# Recognizing a helix and a strand edge on an ACT domain

The edge of a β-sheet presents backbone amides and carbonyls that need precisely placed partners. A helix beside it presents side chains, which call for complementary shape and charge. An ACT domain-containing protein from Clostridia offers both surfaces together, and a 63-residue minibinder has to fit them at once. All structures and outcomes described here come from computation, and none has been measured.

Target: MAKRKTSKDKRETFYLVREDVLPDVFLKVIEVKRRLDSSHSTTVSEAVRDVGISRSAYYKYRTAIRDTMSFTDKPVKTLLLVTESTDRIVQRCLDVFFESGVTVLSFQQGLPMNGLVHALVTFQTAVGQEGIEVLISKLSMTRGVVQIITPKS

Starting binder: MSAQLERDLARAIRELKRRDGESDSDFSNRLFKKLLDVVFDYLARNAGGDSGPSNPSFTLTLA

Predicted starting complex, target first:
């Protein structure tokens, strides 16, 4: 009975509710958020029009309604890159991340041994599995990338 | 970390401002890229005539 809240969410209380009991307006808010988060140049005006809610309804509920996939914000993923040790290959890989619609949270470069650099890139993504596969494909085609390792989640 | 690198990072944080209509994600990435550029430029300057910390391992995290 006692502890319902933890440190990060103490300002507001959230509940888990099955999708099939939600009013349609809340489902539409989630859909607008999803379209905006999929890293297109889509404006709020375009998204609400396409989904079928008003801008005011979107803004009224946008911070109050989240789906469970984004409950802790966005999924966090990590890729391990093994690259040749020239100073531009890692920077080119980072540009691929920045252009791919993900949010980079952390970069760690270590182990510049035997002509290879091991780099960890941690990022949040709203892009779907297809978008992550495109990111990995672009990284693997980048000159000087030897290996890309995806740790099991 | 050298005092010059710390000053350059602090300056970059202070000077980079969100653009009108820029999403949190786009701003965060632009800041992260700017800070990485500062670090890589520092490392390149210190590699040119000095073999010291020119290519140490490092971590950059925005929290």
């Amino acid at each position: 009975m006692a502890k319902r809240k933890t440190s990060k969410d103490k300002r507001e209380t959230f509940y888990l509710v099955r999708e099939d009991v939600l009013p349609d307006v809340f489902l539409k808010v989630i859909e607008v958020k999803r379209r905006l988060d999929s890293s297109h140049s889509t404006t709020v005006s375009e998204a609400v029009r396409d989904v079928g809610i008003s801008r005011s309804a979107y803004y009224k509920y946008r911070t109050a309604i989240r789906d469970t996939m984004s409950f802790t914000d966005k999924p966090v993923k990590t890729l391990l890159l093994v690259t040749e040790s020239t100073d531009r290959i890692v920077q080119r890989c980072l540009d691929v991340f920045f252009e791919s619609g993900v949010t980079v949270l952390s970069f760690q470069q270590g182990l510049p041994m035997n002509g290879l650099v091991h780099a960890l890139v941690t990022f949040q993504t709203a892009v779907g599995q297809e978008g992550i596969e495109v990111l990995i494909s672009k990284l693997s085609m980048t000159r000087g990338v030897v290996q890309i390792i995806t740790p099991k989640s | 970390m050298s005092a010059q690198l710390e000053r350059d990072l602090a300056r970059a944080i202070r000077e980079l401002k969100r653009r009108d209509g820029e999403s949190d994600s786009d701003f965060s990435n632009r800041l992260f890229k700017k800070l990485l550029d500062v670090v890589f430029d520092y490392l390149a300057r210190n590699a040119g005539g000095d073999s010291g910390p020119s290519n140490p391992s490092f971590t950059l995290t925005l929290a």

The binder's second helix lies across the target's helical residues Q91, L94, D95 and F98 and the neighboring strand. A loop then leads to the binder's terminal strand, which pairs with the target backbone at L105, F107 and Q109.

Each mutant is made from, and compared with, the best design so far, called the parent. All swaps are in the binder, and residues numbered above 63 always belong to the target.

## 1. K33M + T59N

In the binder's helix, K33 forms a salt bridge with the target's D95 and rests against F98. In its strand, T59 touches Q108. The mutant is predicted to diminish binding and is set aside. It cannot be placed reliably on the target. Losing the charge pair may matter, as may losing a strand-favoring threonine.

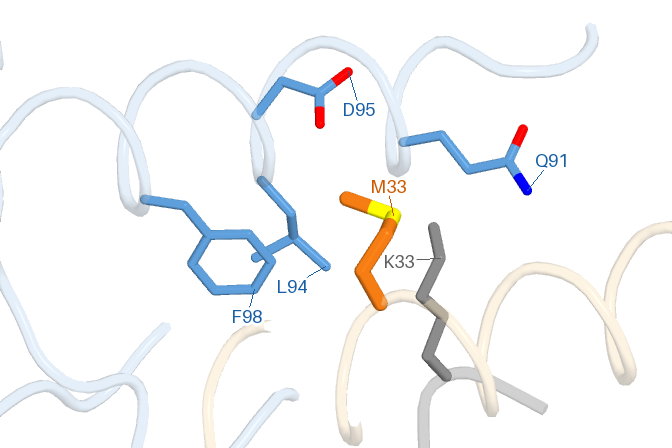
K33M near target Q91, L94, D95 and F98, with the old side chain gray, the new one orange and the target's residues blue. In every panel, a dashed line is a polar contact in that particular model; the text goes by what most predictions agree on, which may be fewer bonds.

## 2. F32M

The helical residue F32 spreads its ring across F98 and the target strand from V104 to F107. The swap brings a predicted gain, and this mutant becomes the parent. M32 touches a smaller patch, made of F98, V104 and L105. A flexible thioether may settle between helix and strand more easily than a rigid ring.

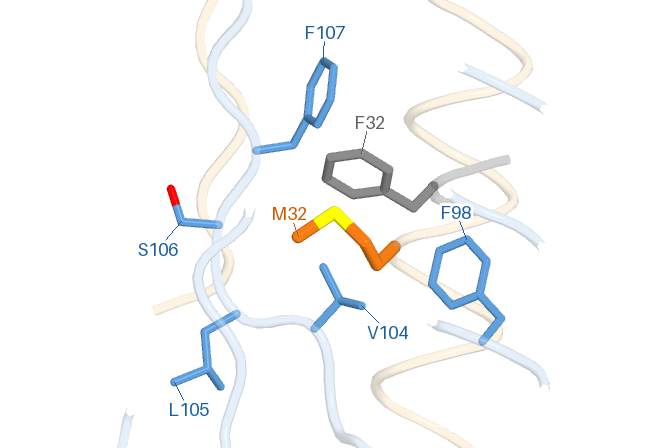
F32M beside target F98 and residues V104 to F107.

## 3. P56G + L60I

P56, in the binder's loop, only grazes Q109 and L111, while L60 pairs its backbone with that of F107. The predicted gain is large, and both swaps are kept.

The backbone of G56 now hydrogen-bonds to Q109, and I60 adds a backbone bond to S106 while staying paired with F107. Nearby, the binder's P53 bonds to Q109, and its S54 both touches and bonds to S85. Glycine may free the loop to approach the target, and β-branched isoleucine may steady the strand, but their contributions cannot be separated.

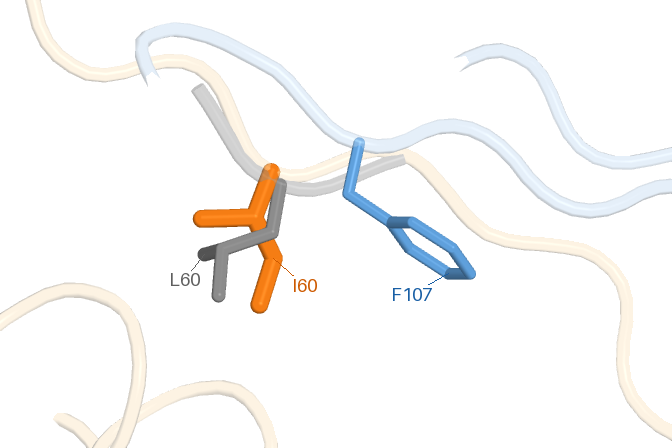
L60I next to target F107.

## 4. L36F + F58L

The binder's helix sets L36 against L94, F98 and F107. In its strand, F58 lies on F107 and Q109 and pairs with the Q109 backbone. This mutant is expected to be a much weaker binder, so the parent stays. No dependable bound structure emerges. A ring at 36 could crowd the hydrophobic patch, and leucine at 58 could cover it less well.

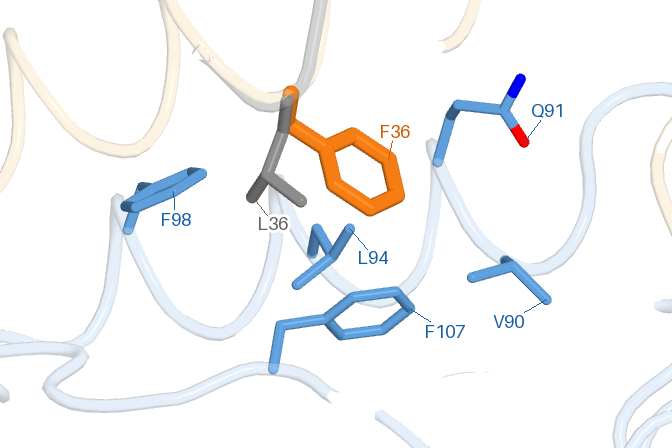
L36F, overlaid on the parent's pose, near target L94, F98 and F107.

## 5. S28K + S51P + S57A + A63N

Helical S28 brushes T103 and V104, and loop residue S51 brushes S85. S57 bonds to the Q109 backbone and touches G110 and L111, while terminal A63 has no lasting partner. The predicted effect is positive, and all four swaps pass into the parent.

K28 now leans on T103, and A57 retains G110 and L111 without the serine's hydrogen bond. P51 and N63 stay free of the target. The lysine's longer reach or a better-organized loop might help, though no single swap can take the credit.

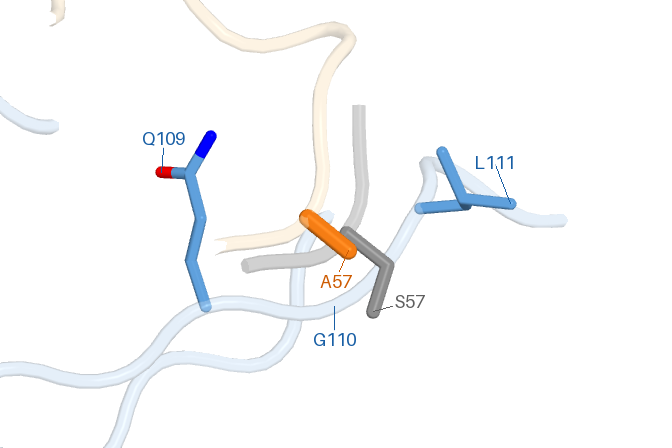
S57A alongside target Q109, G110 and L111.

## 6. G52A

G52 sits in the binder's loop without a persistent target contact. Predicted binding is essentially unchanged, and the parent keeps glycine. A52 finds no partner either, which suggests that there is room for a methyl group but little for it to do.

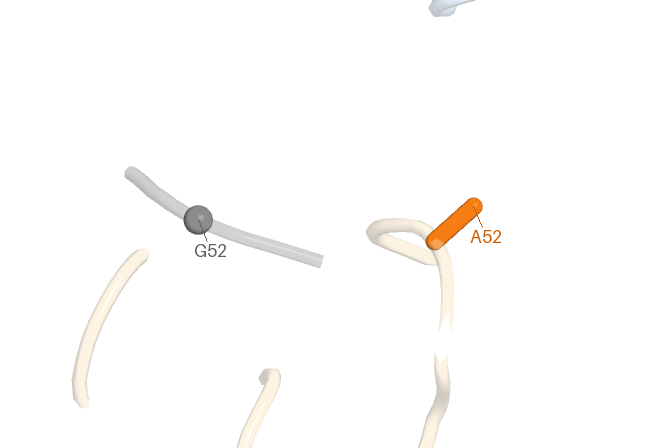
G52A, with the parent overlaid on the new pose and no target residue close enough to draw.

## 7. N29R + L62D

From the helix, N29 hydrogen-bonds to the backbone of V102 and V104 and touches F98. Near the strand's end, L62 pairs with L105. The swaps are expected to reduce affinity sharply and are dropped. The mutant's position on the target is uncertain. Arginine is probably too long to reproduce the asparagine's bonds, and aspartate is a poor strand former that could bring charge near L105.

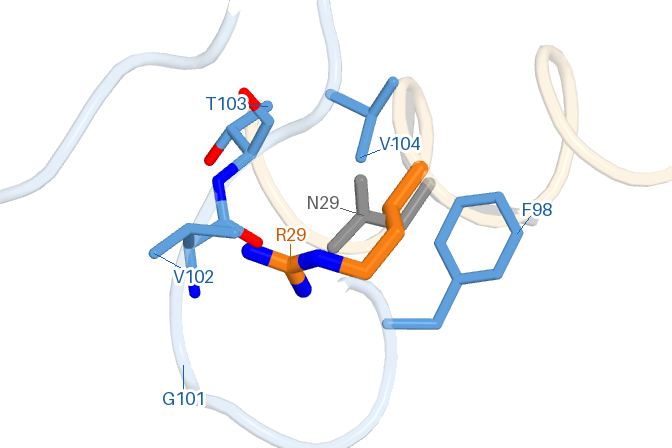
N29R, overlaid on the parent's pose, near target F98 and residues G101 to V104.

## 8. S54H + N55M + T61M + L62M

In the loop, S54 touches S85 and N55 touches P112. In the strand, T61 hydrogen-bonds to S106 and L62 pairs with L105. The result is a predicted loss, leaving the parent in place.

M55 reaches V90 as well as P112, and M62 adds packing against L105. However, H54 leaves S85, M61 touches S106 without bonding to it, and the bond from I60 to S106 disappears. The added nonpolar contact apparently fails to repay the lost polar interactions.

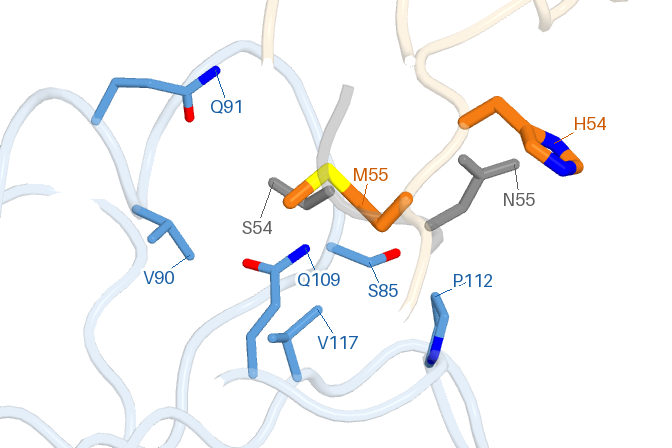
N55M + S54H among target residues including S85, V90 and P112.

## 9. F58L

Here the only change is at F58, whose ring rests on F107 and Q109. Leucine is predicted to diminish binding greatly and is not adopted. L58 keeps the same neighbors and the backbone bond to Q109, although the binder's L36 loses touch with F98. These contacts hardly explain so large an effect. A broad aromatic face may pack here in a way that leucine cannot, and this swap could be enough to account for mutant 4.

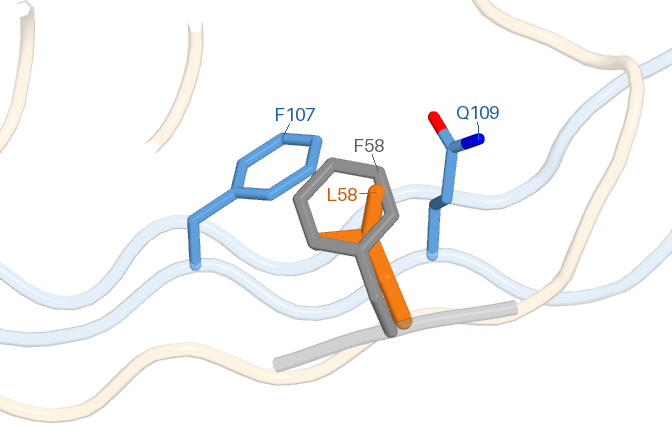
F58L against target F107 and Q109.

## 10. G21Q + N29L + F58L + T59Y

G21 lies in a loop off the interface, and N29 bonds to the V102 and V104 backbone. F58 covers F107 and Q109, with T59 on Q108. A large predicted loss rules the set out, and no convincing complex forms. F58L is already costly alone, and leucine at 29 has no side-chain amide to offer the target backbone.

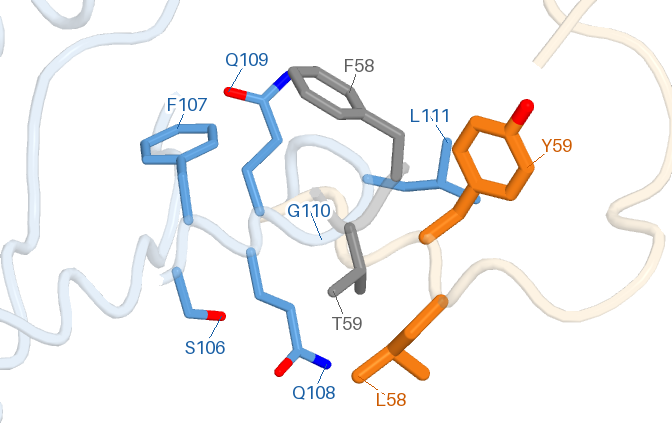
F58L + T59Y, overlaid on the parent's pose, along target residues S106 to L111.

## 11. K33E + F58V

K33 pairs its charge with D95 and touches F98, while F58 lies over F107 and Q109. The predicted effect is strongly negative, and neither swap is kept. E33 still meets F98 but puts a negative charge close to D95. V58 preserves the old contacts with a much smaller side chain. Repulsion and thinner packing may both contribute.

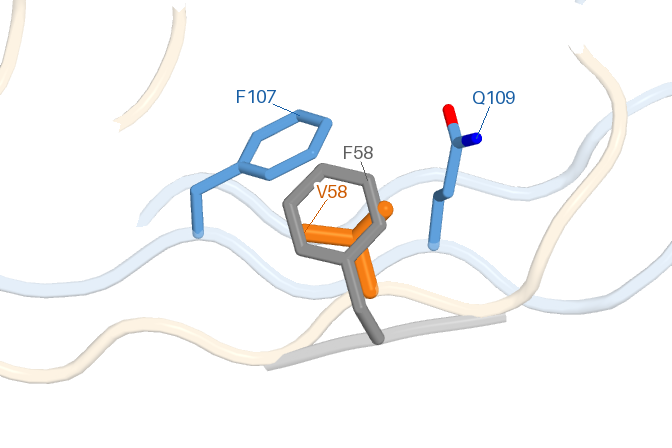
F58V by target F107 and Q109, with the parent overlaid on the new pose.

## 12. S25A

Early in the binder's second helix, S25 hydrogen-bonds to T103. The swap is predicted to be about neutral, and serine stays. A25 rests against T103 instead, so the bond seems dispensable, perhaps because water competes for it at the rim of the interface.

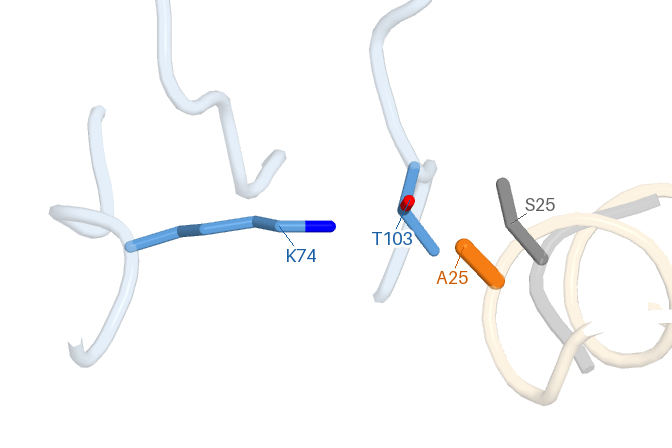
S25A near target K74 and T103.

## 13. F58L + L62F

F58 contacts F107 and Q109 at one end of the binder's strand, and L62 pairs with L105 at the other. Exchanging their side chains is expected to give a far weaker binder, and the parent stands. The bound arrangement is unresolved, but a ring at 62 does not appear to make up for the one removed from 58.

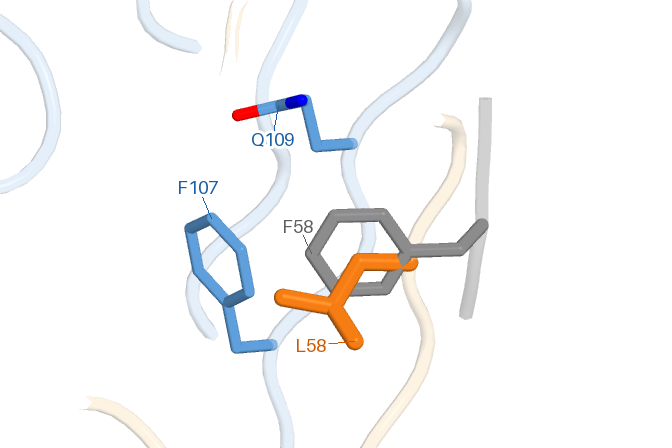
F58L with target F107 and Q109.

## 14. G21Y + F58R

G21 has no regular target partner, whereas F58 sits against F107 and Q109. The pair is predicted to diminish binding severely and is discarded. With no trustworthy placement, the reason must be inferred: arginine would bring a strongly hydrated charge next to the nonpolar ring of F107.

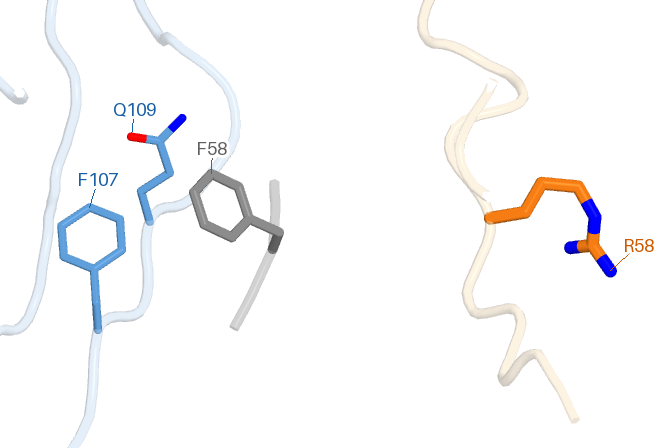
F58R, overlaid on the parent's pose, beside target F107 and Q109.

## 15. S25K + S54M

S25 bonds to T103, and S54 nestles against S85. These swaps are expected to reduce affinity, so both serines remain. K25 shifts to G101, touching it and bonding to its backbone, while M54 loses S85. Histidine at 54 loses the same contact in mutant 8, hinting that this spot suits a small residue, although neither mutant isolates it.

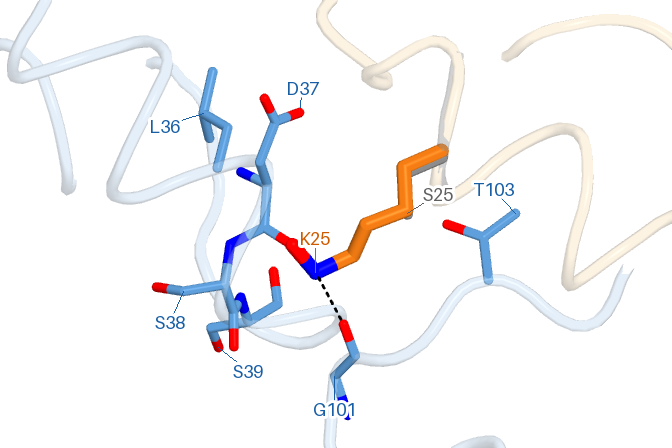
S25K near the target's L36 to S39, G101 and T103, with the parent overlaid on the new pose.

## 16. S25T + F58Y

S25 offers its hydroxyl to T103, and F58 presents its ring to F107 and Q109. The outcome is a large predicted loss, and the parent is retained. No clear binding mode is found. Since position 25 tolerates alanine, suspicion falls on the tyrosine, whose hydroxyl may lack room or a partner. A cost from β-branched threonine in the helix is also possible.

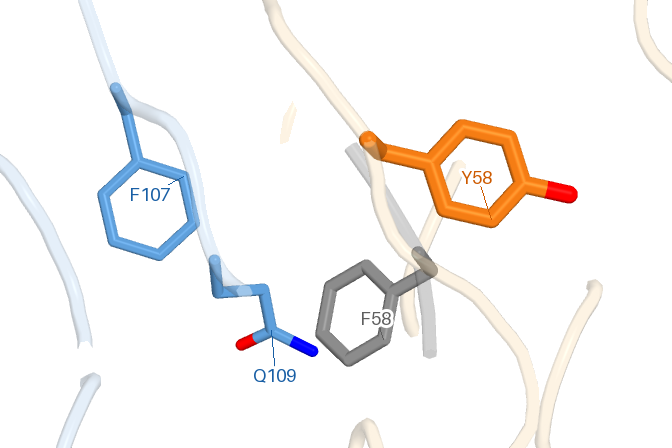
F58Y next to target F107 and Q109.

## 17. F40L + N55Q

From the helix, F40 spans Q91, L94 and F107, while loop residue N55 touches P112. The mutant is expected to be a much weaker binder and goes no further.

L40 reaches only Q91, and Q55 lets go of P112. Along the binder's helix, M32 trades L105 for F107, and L36 loses F98. Leucine seems too short to bridge the target's helix and strand, though the loop swap may share the cost.

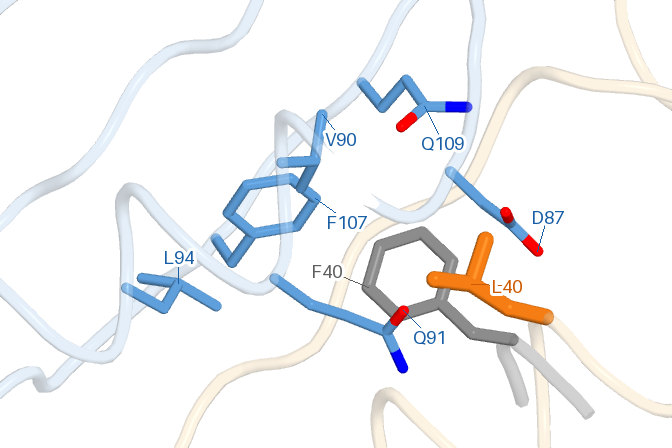
F40L among target residues including Q91, L94 and F107.

## 18. G21T + N29H + F58Q + T59F

G21 makes no lasting contact, N29 holds the V102 and V104 backbone, F58 meets F107 and Q109, and T59 touches Q108. The predicted effect is strongly negative, so the parent carries on. The mutant has no well-defined position on the target. Polar glutamine is probably a poor substitute for the ring at 58, and histidine may not match the bonding geometry of asparagine.

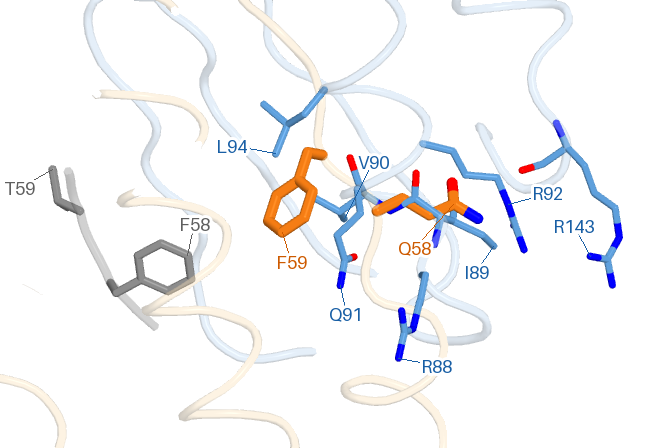
F58Q + T59F, overlaid on the parent's pose, with target R88 to R92, L94 and R143.

## 19. G52D + P53A

In the loop, G52 has no stable partner, and P53 only skims R88, Q91 and Q109. The pair is predicted to boost binding, and both swaps are kept.

D52 lies against R88, forms a salt bridge with it, and makes backbone hydrogen bonds with D87 and R88. A53 lightly touches S85 and T86, and S54 gains a backbone bond to S85. Because alanine at 52 makes little difference, the new charge is a plausible cause, although removing proline may be what lets the loop dock.

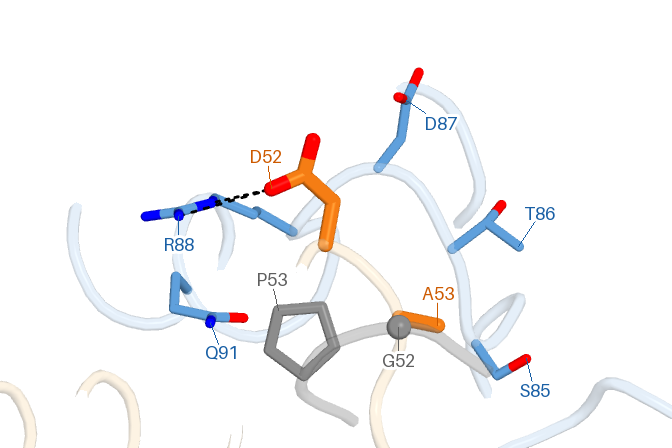
G52D + P53A beside target S85 to R88 and Q91.

## The resulting design

Mutant 19 is the best design overall and is expected to be a far stronger binder than the starting one. It carries S28K + F32M + S51P + G52D + P53A + P56G + S57A + L60I + A63N, and its interface is predicted with confidence.

Final binder: MSAQLERDLARAIRELKRRDGESDSDFKNRLMKKLLDVVFDYLARNAGGDPDASNGAFTITLN

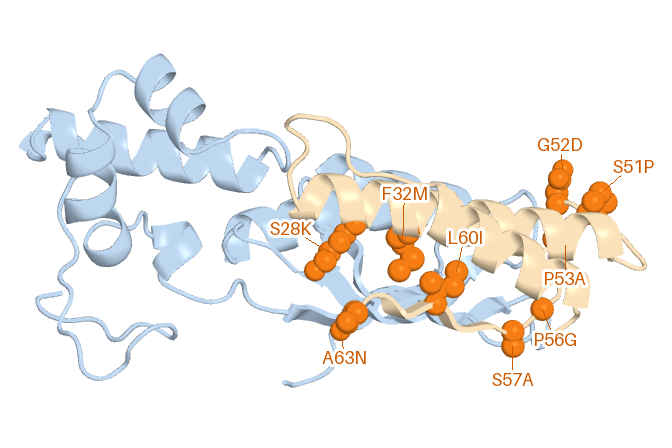
The whole final complex, with the target pale blue, the binder pale orange and the side chains that differ from the start shown as orange spheres.

## What this target wants

The predictions favor a binder that extends the target's sheet and covers the hydrophobic patch formed by L94, F98 and F107. Binder positions 58, 60 and 62 supply the backbone pairing, with I60 and the hydroxyl of T61 also bonding to S106. The clearest preference is for phenylalanine at 58. Every mutant that replaces it shows a large predicted loss, although only leucine is tested alone.

On the binder's helix, the favored set is flexible methionine at 32, leucine at 36 and phenylalanine at 40, with asparagine at 29 to bond to the target backbone. Only the methionine is supported by an isolated swap. Lysine remains the choice at 33, near D95, although the final model shows only its packing against F98. Position 25 accepts either serine or alanine.

In the loop, the predictions favor aspartate at 52 facing R88, serine at 54 against S85, and small residues at 53, 56 and 57. They argue against shrinking the interface's aromatic side chains, enlarging position 54, placing an acid near D95, or trading the hydrogen bonds to S106 for extra nonpolar bulk.